Interface edits in an antibody against a SnoaL-like domain-containing protein

The target, a SnoaL-like domain-containing protein: MSFRTTSEVVHRFNRAFLERDTSSLAELIAEDCVMEARGPAPDGARYEGLAECLEFCRSLVEDRAGRFEPEAVVVTGERAMVRWRYRFGDGPADSVRGVNLVLVRDGRIVESLGYGKTTGDAPSPAFRARP

The starting antibody Fv, numbered sequentially along each chain: VH: QITLKESGPTLVKPTQTLTLTCTFSGFSLRKHHIFVSWIRQPPGKALEWLASIGAQIDNLNNPSLKSRLTVTKDTSKNQVVLTMTNMDPVDTATYYCARMKFNFAIGYLLDVWGQGTLVTVSS VL: DIQMTQSPSSLSTSVGDRVTITCRASQGLAIYLAWYQQKPGKAPKLLIYAAHLLQSGVASRFSGSGSGTDFTFTISSLQPEDVATYFCQQAESPLATFGQGTKLEIK

Folding the sequences together gives this model.
Amino acid sequence: MSFRTTSEVVHRFNRAFLERDTSSLAELIAEDCVMEARGPAPDGARYEGLAECLEFCRSLVEDRAGRFEPEAVVVTGERAMVRWRYRFGDGPADSVRGVNLVLVRDGRIVESLGYGKTTGDAPSPAFRARP
Amino acid sequence: QITLKESGPTLVKPTQTLTLTCTFSGFSLRKHHIFVSWIRQPPGKALEWLASIGAQIDNLNNPSLKSRLTVTKDTSKNQVVLTMTNMDPVDTATYYCARMKFNFAIGYLLDVWGQGTLVTVSS
Amino acid sequence: DIQMTQSPSSLSTSVGDRVTITCRASQGLAIYLAWYQQKPGKAPKLLIYAAHLLQSGVASRFSGSGSGTDFTFTISSLQPEDVATYFCQQAESPLATFGQGTKLEIK
């Protein structure tokens, strides 16, 4: 028996988003998978188990408001960092960047935690810009 | 095809409790970014959000009305029920249920609305 | 809560004219603002989200702009079927708040 490598799993998962093809997602996600969306604050929406995680991923792949565009993948052992851009319009400002921290075991995603930049203006006074 | 429809009494007496049912189809409240919201509009006035309910949020109510509002769901029947106590003539309005979608980059949008039901509160 | 101040409250103009409606928020919303059209006796219909993006099926004569606290809704060339009331909504919070509306009529 051979398992997909972490890199193979993540690149296949990313391809579902790039091609808007959900047909192979179920085989890439573990039965006990946990996923956290990058929002809303404070912790993001949490999904537990294959059924919830699969439904969440399908909704992201089939999203008509925008799409996730994987930009880079960095793999270390069973873990991967996936940088992405979520594009929701045609202009250069109609996107946000983020990252998912992914854990793969036995050829399936067991954990994916999303983090992203906000679509906000200048930061609050507590995060003052420096010259 | 996504639809929502409000049902319930159209005439209520002051001090009575209003119960409205929203029956929806074409989507599931089991998804964490999907909510059903109640919004009202007094004749000729602005829209006022009342309450929302979803998979992880059971009872998000307008703070100005929170003691009067209860929202419950039955996901097996695709129904949401609004209960509003101590009705007053100023509560006369068209009551809508609508689907609210959260998207982390775009926010909270009321993308599909029911046709609304006029509820008149009078003696 | 986030207060939305909309102007004008009513507007009467001619077919083919450019219509401009503004909405101001009591605190910054980034781009989290939506515009709705409500025809007489009907439910609101979402037209614009993210301040400037058109909902599917919405005519290209409708547009929006702005960020932060000041937002603008524009109809480039008014058509007879555009007679309606238009509302802004802050979309940053699930505690939705709406502008009081702008009633648009053809003179």

All structures and binding outcomes here were predicted by modeling, not measured.

1. The first variant carried L:I31T/L53I (H: and L: mark the binder's heavy and light chains; target residues have no prefix). L:Ile31 had rested against Phe88 and Thr119, and L:Leu53 against Phe88 and Gly89. In the model, the edits appeared to leave binding about the same, and the starting design remained the baseline. L:Thr31 only grazed Thr119 and Gly120, while L:Ile53 still met Phe88, which may have been enough.

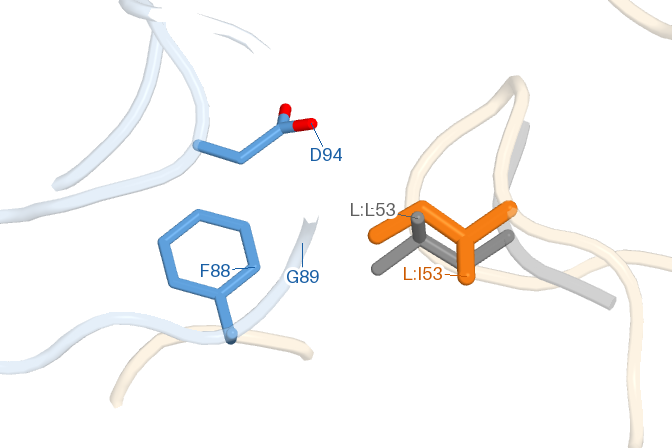
L:L53I is shown with the old side chain in gray, the new one in orange, and target residues Phe88, Gly89 and Asp94 in blue. Only one of the repeated predictions is pictured each time, with dashes for its possible hydrogen bonds; a bond that most other predictions lack is treated as absent in the text.

2. H:K31S and L:L53Q replaced a lysine lying against Glu55 and the leucine beside Phe88 and Gly89. The prediction was a worse binder, and the edits were dropped. The variant could not be placed reliably on the target, so no contacts explained the loss, though a polar amide may suit Phe88 less than leucine does.

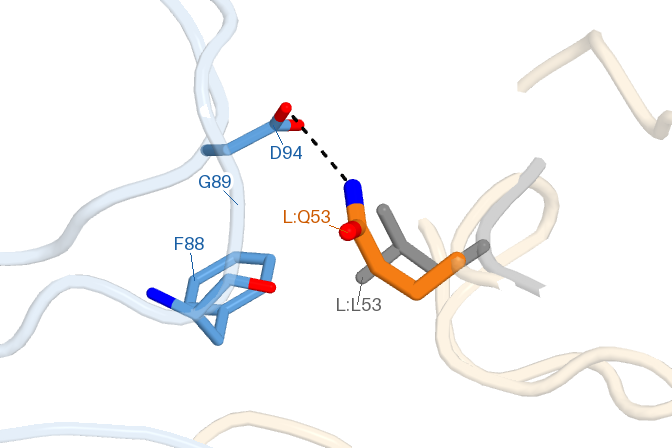
L:L53Q is shown near target Phe88, Gly89 and Asp94.

3. H:H32V/F102Y altered two heavy-chain loops. H:His32 had touched Tyr47 and hydrogen-bonded to the Arg46 backbone, while H:Phe102 had covered Gly39 and Pro40. This variant was predicted to engage the target far more tightly and became the baseline. H:Val32 nestled against Tyr47 and Phe56, and H:Tyr102 retained the phenylalanine's partners. Nearby, H:His33 gained a hydrogen bond to Tyr47 and contact with Phe56, and H:Gln56 reached Tyr47. Better packing around these two aromatic rings was a plausible cause, although neither edit was tested alone.

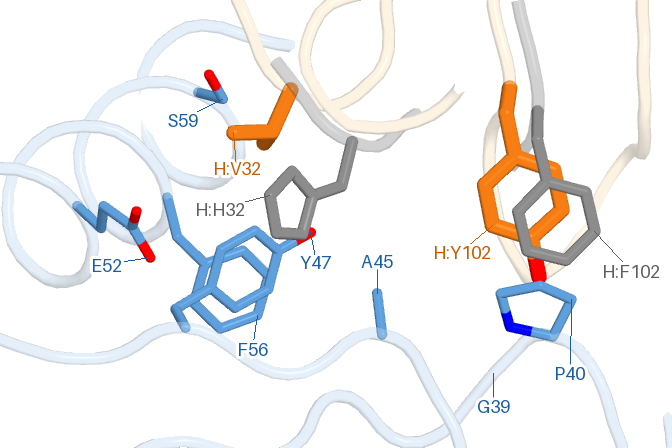
H:H32V/F102Y is shown with target residues including Gly39, Pro40, Tyr47 and Phe56.

4. H:V32A and L:L53I changed the valine touching Tyr47 and Phe56 and the leucine touching Phe88 and Gly89. The modeled hold on the target loosened greatly, and the baseline stood. H:Ala32 met Ala45 and Tyr47, but both it and H:His33 lost Phe56. L:Ile53 still reached Phe88 and had been tolerated in variant 1, so the likelier cause was an alanine too short to span both rings.

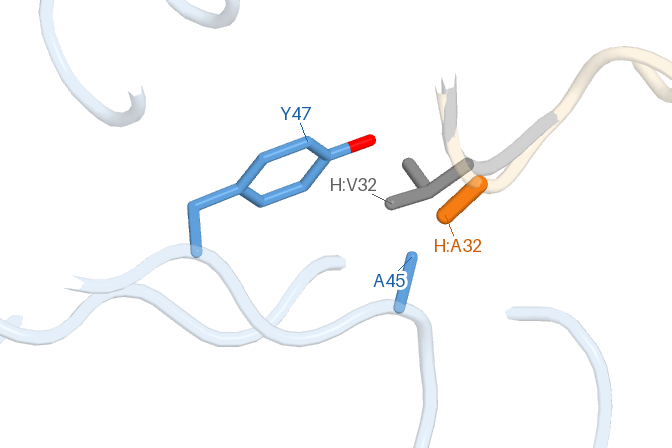
H:V32A is shown beside target Ala45 and Tyr47, with the old binder laid onto the new pose.

5. H:Q56N and L:L53F shortened a glutamine that had touched Tyr47 and hydrogen-bonded to the Arg46 backbone, and enlarged the leucine beside Phe88 and Gly89. The computed result was a large loss of binding, and neither edit was kept. No dependable structure emerged. Asparagine might have fallen short of Arg46, or phenylalanine might have crowded Phe88.

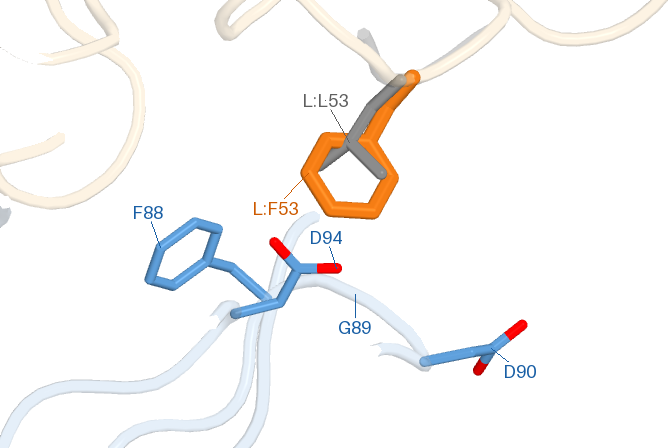
L:L53F is shown on the earlier design's pose, near target Phe88, Gly89, Asp90 and Asp94.

6. H:Y102R/F104N replaced two aromatic residues in CDR-H3, the third heavy-chain binding loop. H:Tyr102 had covered Gly39 and Pro40, and H:Phe104 had sat among Arg38, Phe68, Trp84, Tyr86 and Val96. In the model, the pair appeared to make binding far worse and was discarded. The new contacts were uncertain, but a small polar asparagine would be expected to fill that largely nonpolar pocket poorly.

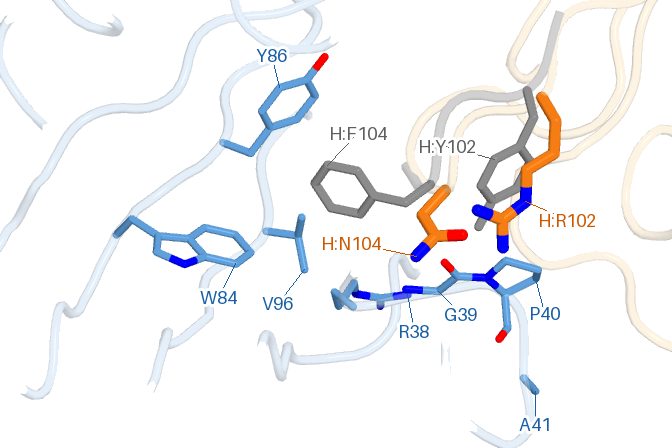
H:Y102R/F104N is shown on the earlier design's pose, with target residues including Gly39, Pro40, Trp84 and Tyr86.

7. H:H33V and L:H52N exchanged two histidines. H:His33 had hydrogen-bonded to Tyr47 and touched Phe56, while L:His52 had hydrogen-bonded to Asp94. The prediction pointed to a much poorer binder, leaving the baseline in place. Without a trustworthy pose, the cause stayed open; both smaller side chains may have lacked the necessary reach.

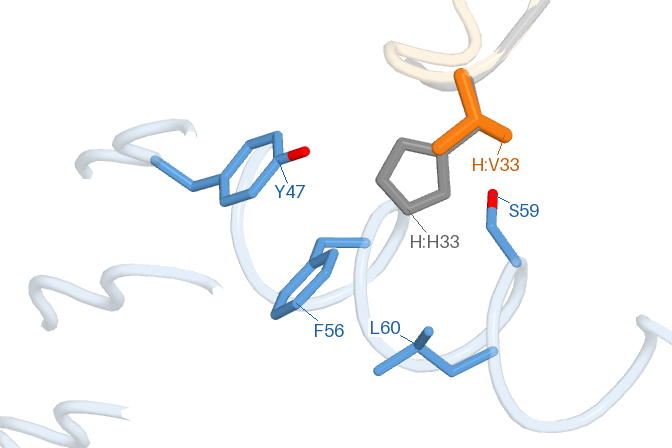
H:H33V is shown on the earlier design's pose, near target Tyr47, Phe56, Ser59 and Leu60.

8. H:F104G and L:A30I removed the ring lodged among Arg38, Phe68, Trp84, Tyr86 and Val96, and enlarged an alanine that had only brushed Thr119 and Gly120. This variant was predicted to bind far less tightly and was set aside. Its placement was unresolved, but glycine would presumably leave the pocket empty and the loop more flexible.

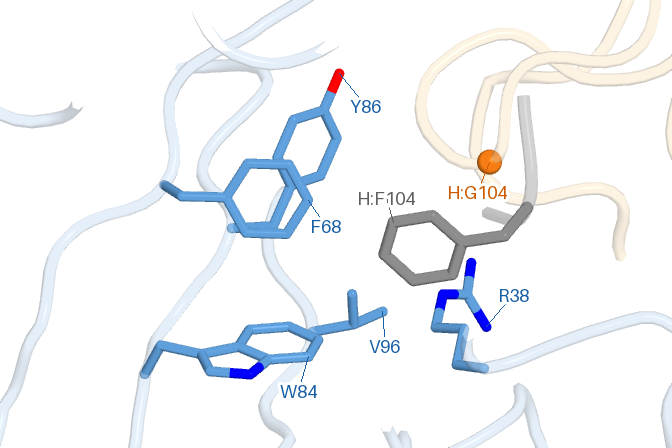
H:F104G is shown among target Arg38, Phe68, Trp84, Tyr86 and Val96.

9. H:H33F/Q56R replaced the histidine contacting Tyr47 and Phe56 and the glutamine contacting Tyr47 and the Arg46 backbone. The computed hold tightened, and this variant became the baseline. H:Phe33 gave up the hydrogen bond to Tyr47 but lay across Phe56, Ser59 and Leu60, while H:Arg56 preserved the glutamine's contacts. Broader nonpolar coverage of the target helix probably helped, though arginine may also have contributed.

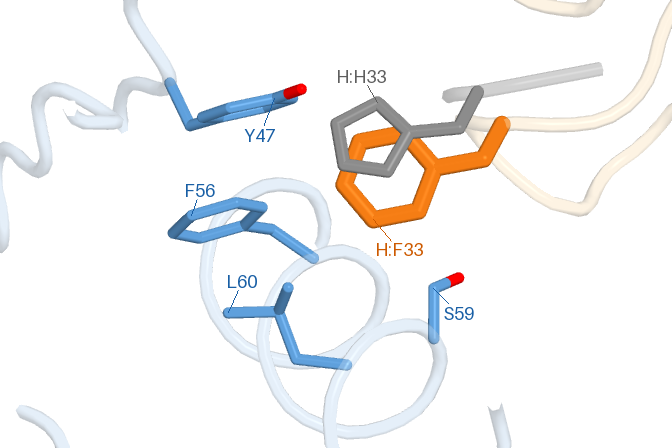
H:H33F is shown with target Tyr47, Phe56, Ser59 and Leu60.

10. H:R56K/F104M changed the arginine at Arg46 and Tyr47 and the phenylalanine in the aromatic pocket. The result was a large predicted loss of binding, and the edits were dropped. H:Lys56 stayed on Tyr47 but traded its backbone hydrogen bond for a salt bridge with Glu52. H:Met104 hydrogen-bonded through its backbone to Arg38 and kept the pocket contacts except Val96. A flexible chain may have substituted poorly for a flat ring, although the lysine's share was unknown.

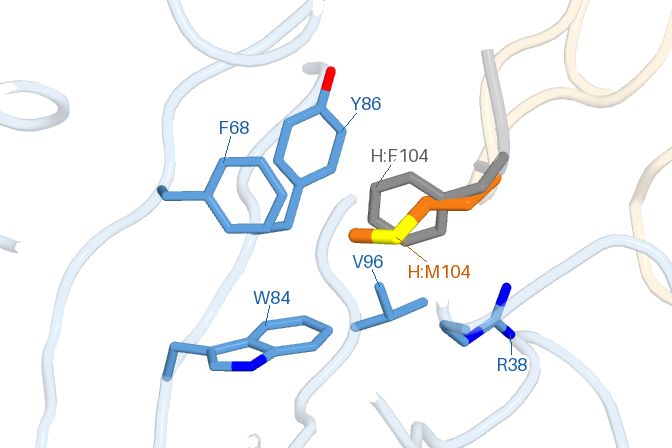
H:F104M is shown among target Arg38, Phe68, Trp84, Tyr86 and Val96.

11. H:A105Q and L:I31L altered an alanine against Tyr86 and Phe88 and an isoleucine against Phe88, Thr119 and Gly120. Modeled binding appeared far worse, so the baseline was retained. No reliable arrangement was found. Glutamine may have been too bulky for the alanine's space, or leucine's different branching may have disturbed the fit.

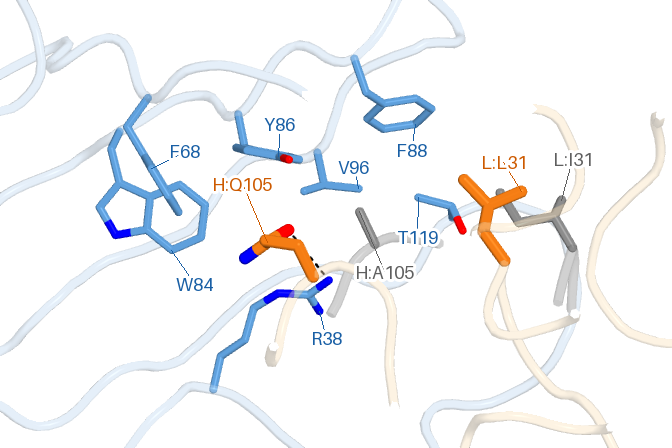
H:A105Q and L:I31L are shown with target residues including Tyr86, Phe88 and Thr119.

12. H:F33Y/R56V added a hydroxyl to the ring on Phe56, Ser59 and Leu60, and replaced the arginine at Arg46 and Tyr47. The variant was predicted to be a worse binder and was not kept. H:Tyr33 retained only Phe56, while H:Val56 lost the backbone hydrogen bond and scarcely reached Tyr47. Thinner contact at both sites was the likely reason.

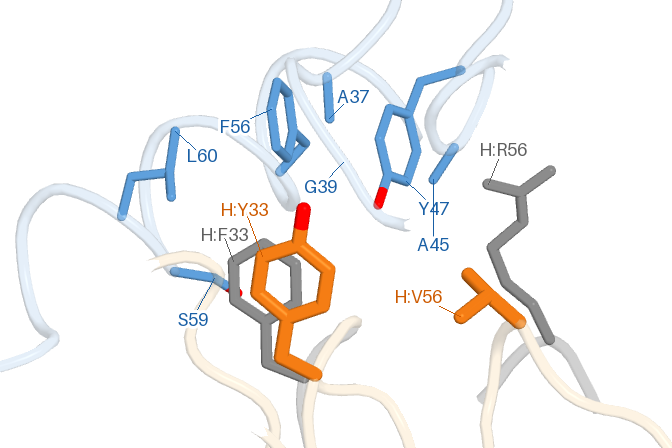
H:F33Y/R56V is shown with target residues including Tyr47, Phe56, Ser59 and Leu60.

13. H:V32L/R56N lengthened the valine on Tyr47 and Phe56 and shortened the arginine at Arg46 and Tyr47. The variant was computed to bind about as tightly as the baseline, which stayed in place. H:Leu32 kept both rings and added Glu55, whereas H:Asn56 made no lasting contact. H:Lys31 also lost its salt bridge to Glu55. Either leucine offset the losses or those contacts mattered little; the latter would cast suspicion on L:L53F in variant 5.

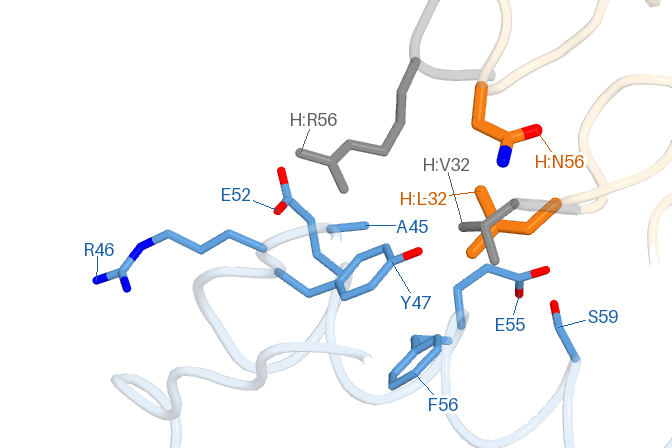
H:V32L/R56N is shown with target residues including Arg46, Tyr47, Glu55 and Phe56.

14. H:K31N and L:H52R replaced a lysine that now formed salt bridges with Glu55 and Glu62, and the histidine hydrogen-bonded to Asp94. The predicted hold tightened, and both edits entered the baseline. H:Asn31 touched Ser59 and hydrogen-bonded to Glu62. L:Arg52 formed a salt bridge with Asp94 and lay against Ala93, hydrogen-bonding to its backbone. Further hydrogen bonds linked the H:Val32 backbone to Ser59 and framework residue L:Ser67 to Asp121. Arginine's charge and reach plausibly suited the acidic loop, and asparagine may have let its own loop settle against the helix.

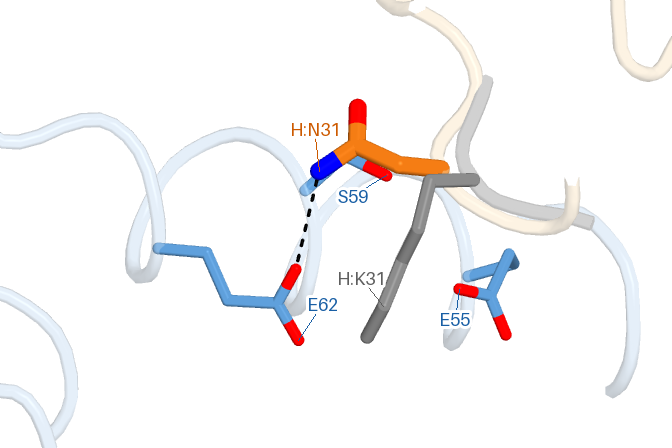
H:K31N is shown with target Glu55, Ser59 and Glu62.

15. H:V32H/K101S changed the valine against Tyr47, Glu55 and Phe56 and a lysine paired with Asp63. The computed result was a loss of binding, and the baseline was kept. H:His32 preserved the valine's contacts, including the backbone hydrogen bond to Ser59, but H:Ser101 found no stable partner. The missing salt bridge, or a more polar residue against the aromatic rings, may have outweighed new hydrogen bonds from H:Ala105 and L:Tyr32 to Thr119.

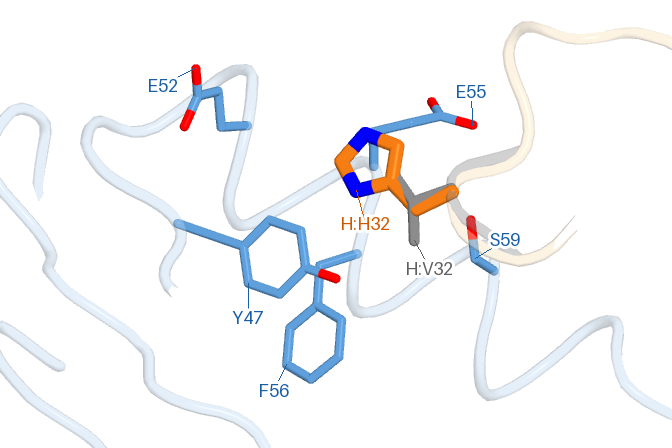
H:V32H is shown with target Tyr47, Glu52, Glu55, Phe56 and Ser59.

The best design was variant 14, which carried H:K31N/H32V/H33F/Q56R/F102Y and L:H52R and was predicted to bind far better than the start.

Its sequence: VH: QITLKESGPTLVKPTQTLTLTCTFSGFSLRNVFIFVSWIRQPPGKALEWLASIGARIDNLNNPSLKSRLTVTKDTSKNQVVLTMTNMDPVDTATYYCARMKYNFAIGYLLDVWGQGTLVTVSS VL: DIQMTQSPSSLSTSVGDRVTITCRASQGLAIYLAWYQQKPGKAPKLLIYAARLLQSGVASRFSGSGSGTDFTFTISSLQPEDVATYFCQQAESPLATFGQGTKLEIK

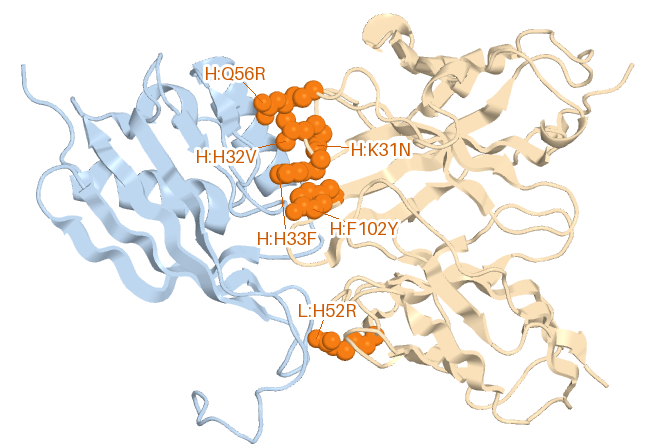
The final complex is shown with the target in pale blue, the binder in pale orange, and side chains that differ from the start as orange spheres.

Because edits came in pairs, the preferences of individual positions remained inferences. In CDR-H3, the predictions favored phenylalanine at H:104 for the pocket of Arg38, Phe68, Trp84, Tyr86 and Val96, an aromatic ring at H:102 over Gly39 and Pro40, and a small residue at H:105. They also favored valine or leucine at H:32 against Tyr47 and Phe56, phenylalanine at H:33 along the helix, and aliphatic residues at L:53 beside Phe88.

Around these nonpolar contacts, the favored polar partners were H:Asn31 for Glu62, H:Lys101 for Asp63 and L:Arg52 for Asp94. Arginine or glutamine at H:56 reached the Arg46 backbone, though that bond appeared dispensable in one variant. The predictions argued against removing the ring at H:104, shrinking H:32 to alanine, placing valine or tyrosine at H:33, enlarging H:105 to glutamine, or putting glutamine or phenylalanine at L:53.